We start with an antibody Fv modelled against a GIY-YIG domain-containing protein.

Here is the target: MFYVYVLKCRDDSLYTGYTNDIKKRLKMHNDGKASKYTRSRRPVKLIAQWPFKNKSEAMKHEIKFKALPRKEKIKSIERCF

And here is the starting design: VH: QVQLVQSGAEVKKPGASVKVSCKGSGYSFDDLASHWVRQAPGQRLEWIGEIFPQKDTAYYNQKFKGRVTLTVDISASTAYMELSSLRSEDTAVYYCARLYFGDSVNERRIVWGQGTLVTVSS VL: DVVMTQSPLSLPVTPGEPASISCRSSQSVQLNEFYNPLNWYLQKPGQSPQLLIYGASIRASGVPDRFSGSGSGTDFTLKISRVEAEDVGVYYCMQTYTDPWTFGQGTKVEIK

Every structure and every edit's effect comes from computer prediction, with nothing measured. Numbering runs sequentially along each chain, and antibody residues are marked VH or VL.

The Fv sits mainly over the target's last helix and its terminal residue, F81. Acidic side chains from the antibody pair with target K8, R70, K75 and R79, while both CDR3 loops gather around F81. To one side, CDR-L1 rests on the target strand carrying P51 and F52. Each candidate is one edit away from the best design so far, which I call the incumbent.

## VH I110W

With VH I110W in CDR-H3, the Fv is predicted to bind the target about as before. The isoleucine lies against target F81. Tryptophan keeps that contact, reaches target E78 and hydrogen-bonds to the F81 backbone. These extra contacts bring no clear benefit here, so we keep the starting design.

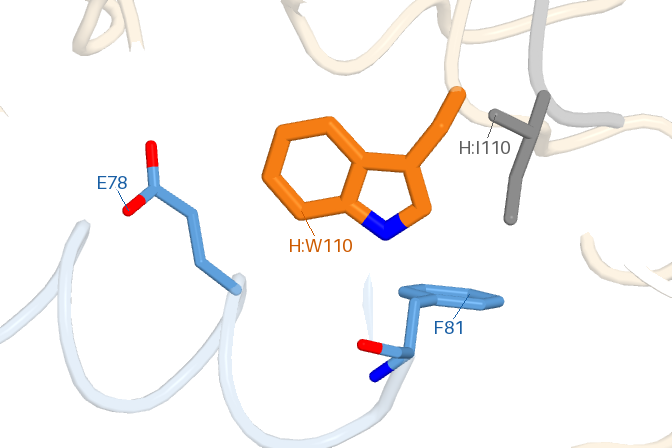
VH I110W beside target E78 and F81, with the old side chain gray, the new one orange and target residues blue. Here and below, any dashes link polar atoms that lie close in one sampled model; a bond that most other predictions lack is treated as absent in the text.

## VL W101L

The model suggests that VL W101L leaves affinity lower than before. This CDR-L3 tryptophan spans target E78, R79 and F81, whereas the leucine cannot be placed with confidence. A smaller, branched side chain probably cannot cover the end of the helix as the broad ring does. Tryptophan stays.

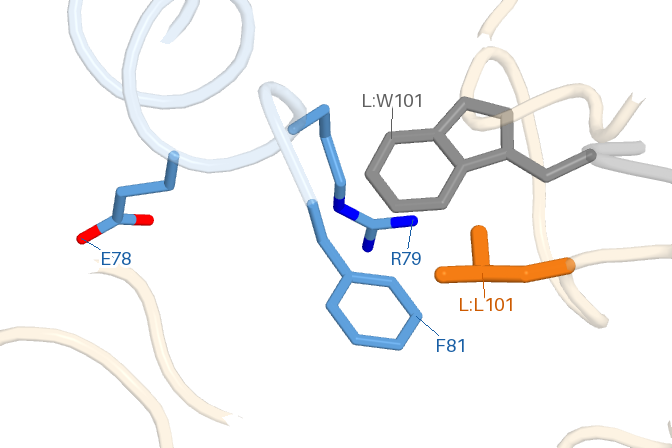
VL W101L with target E78, R79 and F81.

## VL P37Y

Introduced into CDR-L1, VL P37Y is a predicted improvement for binding. Proline only grazes target R79, while tyrosine packs against it, plausibly because its ring offers the long arginine a flat surface. Elsewhere, VL L31 meets target W50, and VH Y59 gains a hydrogen bond to target E72. This candidate becomes the incumbent.

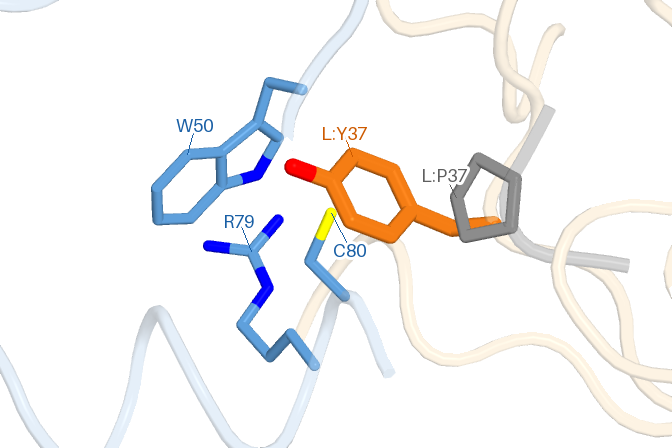
VL P37Y among target W50, R79 and C80.

## VH H35F

The modelled interface after VH H35F is plausibly as stable as before. The CDR-H1 histidine hydrogen-bonds to target E78, and phenylalanine finds no consistent partner. New contacts elsewhere, including VH L32 against target I74 and VH F52 against target K71, may offset the loss. The incumbent stands.

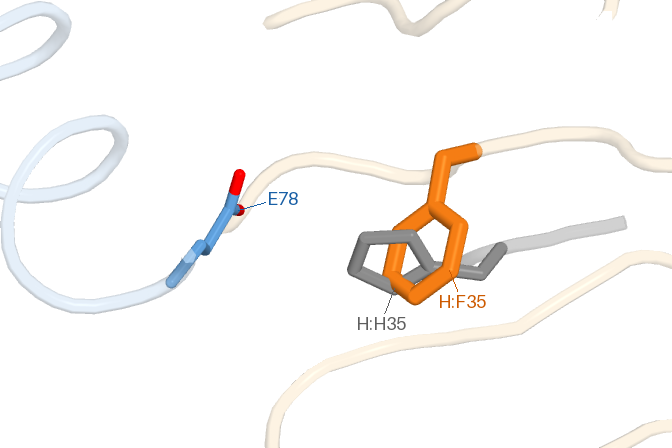
VH H35F near target E78.

## VH Y59T

Computed against the incumbent, VH Y59T comes out flat for binding. In CDR-H2, tyrosine hydrogen-bonds to target E72 and leans on K75, which the shorter threonine hardly reaches. Either those contacts matter little, or gains such as a salt bridge from VL D99 to target R79 compensate. We keep tyrosine.

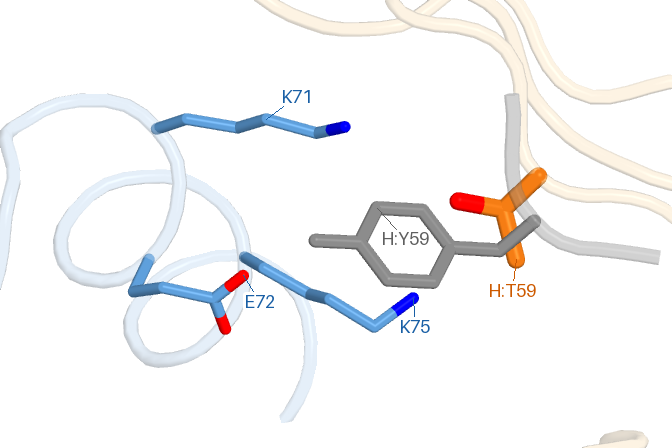
VH Y59T with target K71, E72 and K75.

## VL T96D

My expectation from the model is that VL T96D weakens binding greatly. This CDR-L3 threonine holds target R79 through its own backbone, through a hydrogen bond to the arginine's backbone, and by packing. Aspartate keeps only the first, and VL W101 also loses touch with R79. An acid near arginine sounds attractive, but this spot seems to suit a small neutral hydroxyl better. We drop the edit.

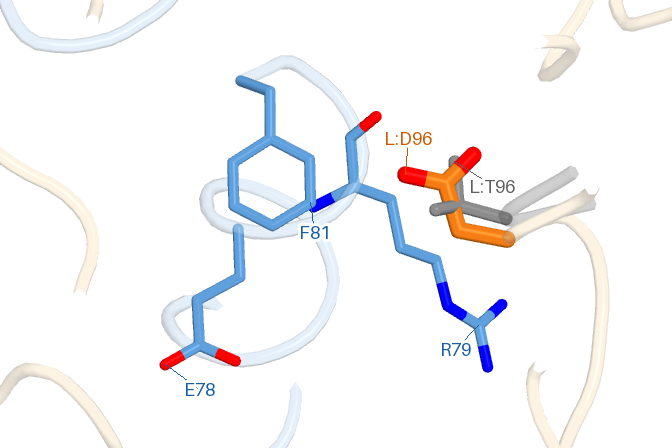
VL T96D beside target E78, R79 and F81.

## VH F101Y

Carrying VH F101Y, the Fv is expected to bind about as readily as before. The CDR-H3 phenylalanine touches target I47 and I77. Tyrosine keeps I47 and trades I77 for K45 and F81, so either ring appears to serve. The incumbent is unchanged.

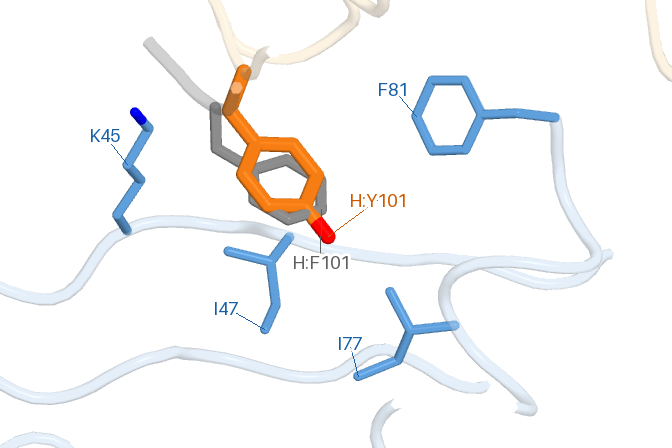
VH F101Y among target K45, I47, I77 and F81.

## VH L99W

The model suggests that VH L99W leaves affinity roughly where it was. Both side chains reach from CDR-H3 to target E78 and F81. Around them, contacts shuffle: VH R108 gains target I47, for instance, while VH I110 loses F81. The added bulk seems only to redistribute the packing, and leucine remains.

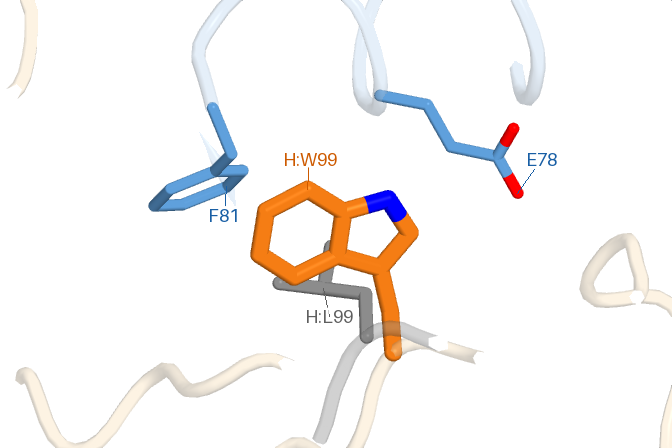
VH L99W next to target E78 and F81.

## VH I110W with VL Y37 present

Introduced into the current incumbent, VH I110W is a large predicted improvement for binding. Once again, tryptophan adds packing on target E78 and a hydrogen bond to the F81 backbone, which isoleucine's side chain cannot make. VH H35 also settles against E78, and VH L32 against target I74.

The only sequence difference from our first candidate is VL P37Y. Perhaps that tyrosine steadies the end of the helix so the tryptophan can contribute, though the tryptophan's own contacts don't explain the difference. We carry both edits forward.

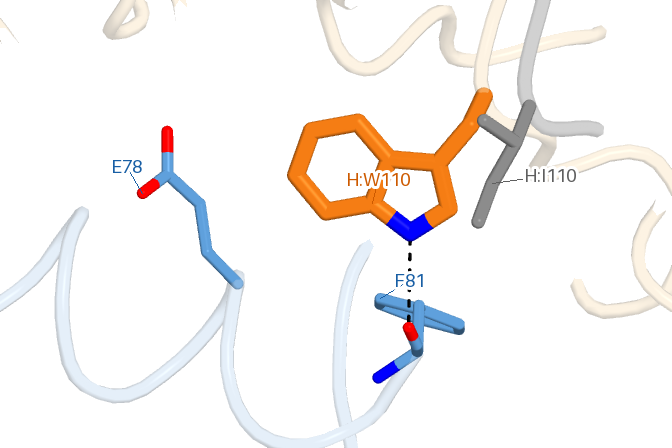
VH I110W with target E78 and F81.

## VL N32S

After VL N32S, the predicted interface is plausibly less stable. Serine preserves the hydrogen bond from this CDR-L1 position to the backbone of target P51, and even adds contact with F52, so the local contacts don't account for the result. Farther off, VH F101 loses a backbone hydrogen bond to target K45. Asparagine stays.

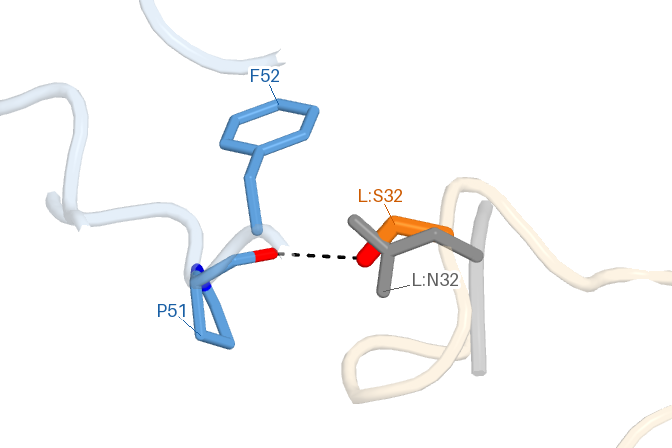
VL N32S beside target P51 and F52.

## VH Y59E

Set against the incumbent, VH Y59E gives a flat computed outcome for binding. Glutamate forms salt bridges with target K71 and K75, but replaces tyrosine's hydrogen bond to E72 with two negative charges close together. Attraction and repulsion may cancel or, as threonine also suggests, this position may simply be tolerant. We retain tyrosine.

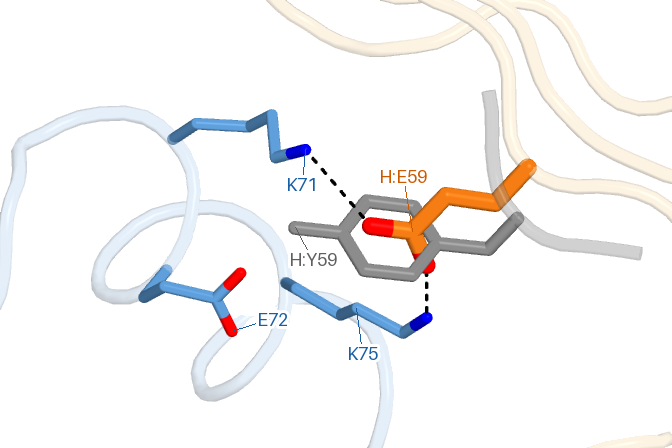
VH Y59E among target K71, E72 and K75.

## VH L99Y

My reading of the prediction is that VH L99Y weakens binding. Leucine touches target E78 and F81, but tyrosine keeps only F81. VH H35 also loses its packing on E78, and VL Y41 its hydrogen bond to the F81 backbone. Tryptophan is tolerated here in an earlier incumbent, so I suspect shape, or crowding now that VH W110 is present, more than size alone. The incumbent holds.

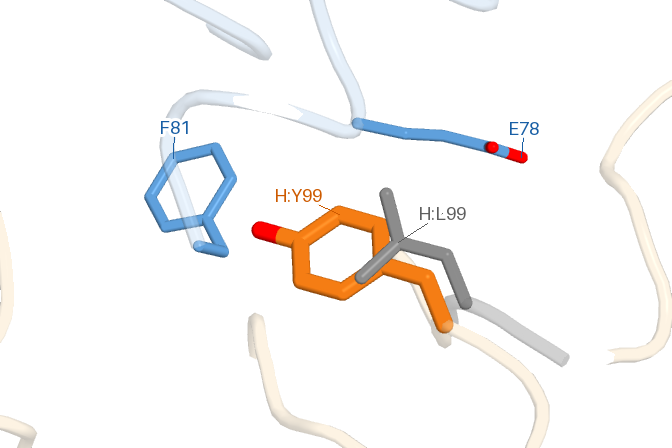
VH L99Y near target E78 and F81.

## VL F34Y

With VL F34Y, the Fv is predicted to bind much as it did. Either ring spreads from CDR-L1 across target M1, P51, F52 and K53, and the hydroxyl finds no new partner. The salt bridge from VH D30 to target K8 disappears at no evident cost. We stay with phenylalanine.

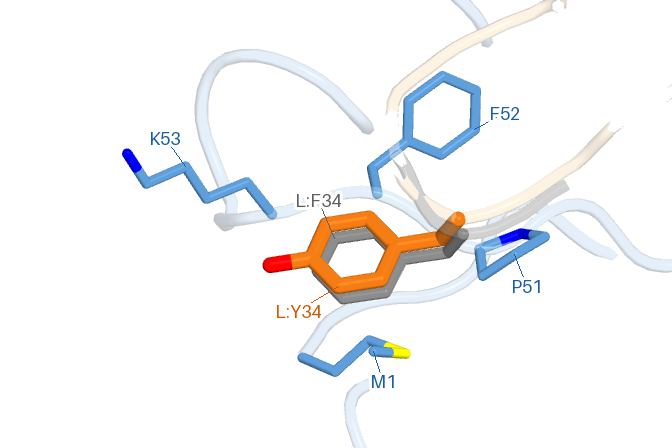
VL F34Y with target M1, P51, F52 and K53.

## VH R108N

The model suggests that VH R108N leaves affinity higher than before. Arginine lies against target I47 and F81. Asparagine keeps F81 and hydrogen-bonds to the I47 backbone. Nearby, VH V105 gains a backbone-to-backbone hydrogen bond with target L46 and packs against I47 and A48. The shorter, neutral side chain may let CDR-H3 settle along this strand, outweighing losses at target K8 and K45. This is our new incumbent.

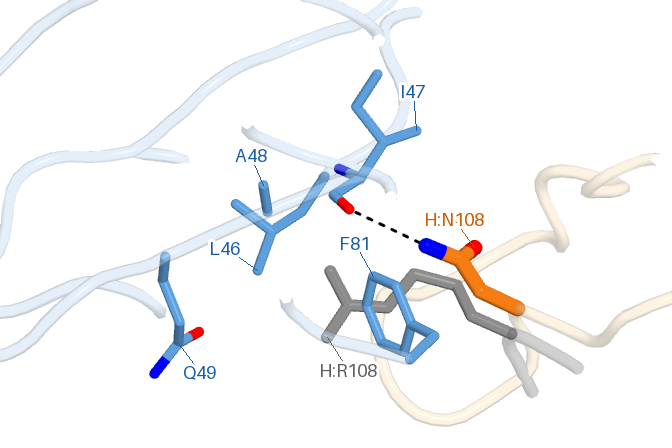
VH R108N alongside target L46, I47, A48, Q49 and F81.

## VL F34G

Introduced into this Fv, VL F34G is a predicted setback for binding. The ring's spread across target M1, P51, F52 and K53 shrinks to a glancing contact with P51. VL L31 loses target W50, and VL N32 its hydrogen bond to P51, perhaps because glycine also loosens the loop. A new salt bridge from VL E33 to target K53 apparently cannot compensate, and we keep phenylalanine.

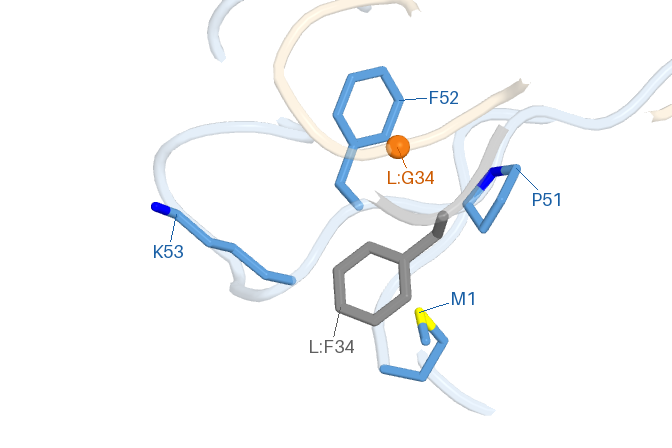
VL F34G near target M1, P51, F52 and K53.

## What the predictions favor

The best design of the series carries VH R108N/I110W and VL P37Y. It ranks far above the start for predicted binding, with a confidently modelled interface.

Here is its sequence: VH: QVQLVQSGAEVKKPGASVKVSCKGSGYSFDDLASHWVRQAPGQRLEWIGEIFPQKDTAYYNQKFKGRVTLTVDISASTAYMELSSLRSEDTAVYYCARLYFGDSVNENRWVWGQGTLVTVSS VL: DVVMTQSPLSLPVTPGEPASISCRSSQSVQLNEFYNYLNWYLQKPGQSPQLLIYGASIRASGVPDRFSGSGSGTDFTLKISRVEAEDVGVYYCMQTYTDPWTFGQGTKVEIK

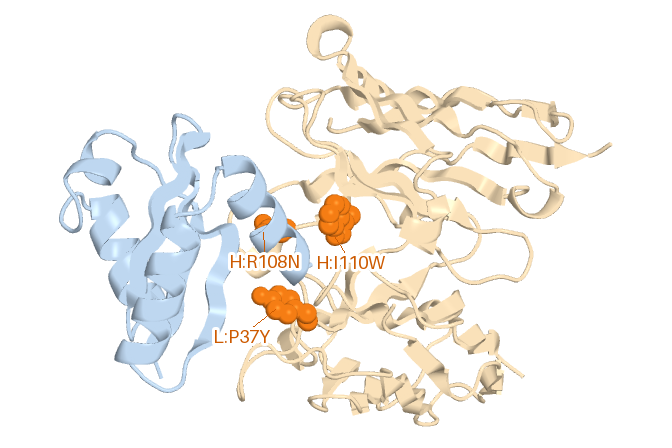
The whole final complex, with the target pale blue, the Fv pale orange and the side chains that differ from the start as orange spheres.

So what does this target want? The predictions favor enclosing target E78, R79 and F81 with aromatic rings at VL 37, VL 101 and VH 110, supported by threonine at VL 96 and leucine at VH 99. The tryptophan at VH 110 shows its benefit only with VL Y37 present, so judge such edits in context.

Along the target's strands, they favor asparagines at VH 108 and VL 32, bonding to the backbone at target I47 and P51 respectively, and an aromatic ring at VL 34. VH 35, VH 59 and VH 101 tolerate the replacements tried.

They argue against shrinking the rings at VL 34 and VL 101, against serine at VL 32 or tyrosine at VH 99, and most strongly against aspartate at VL 96, even with the target's arginine right beside it.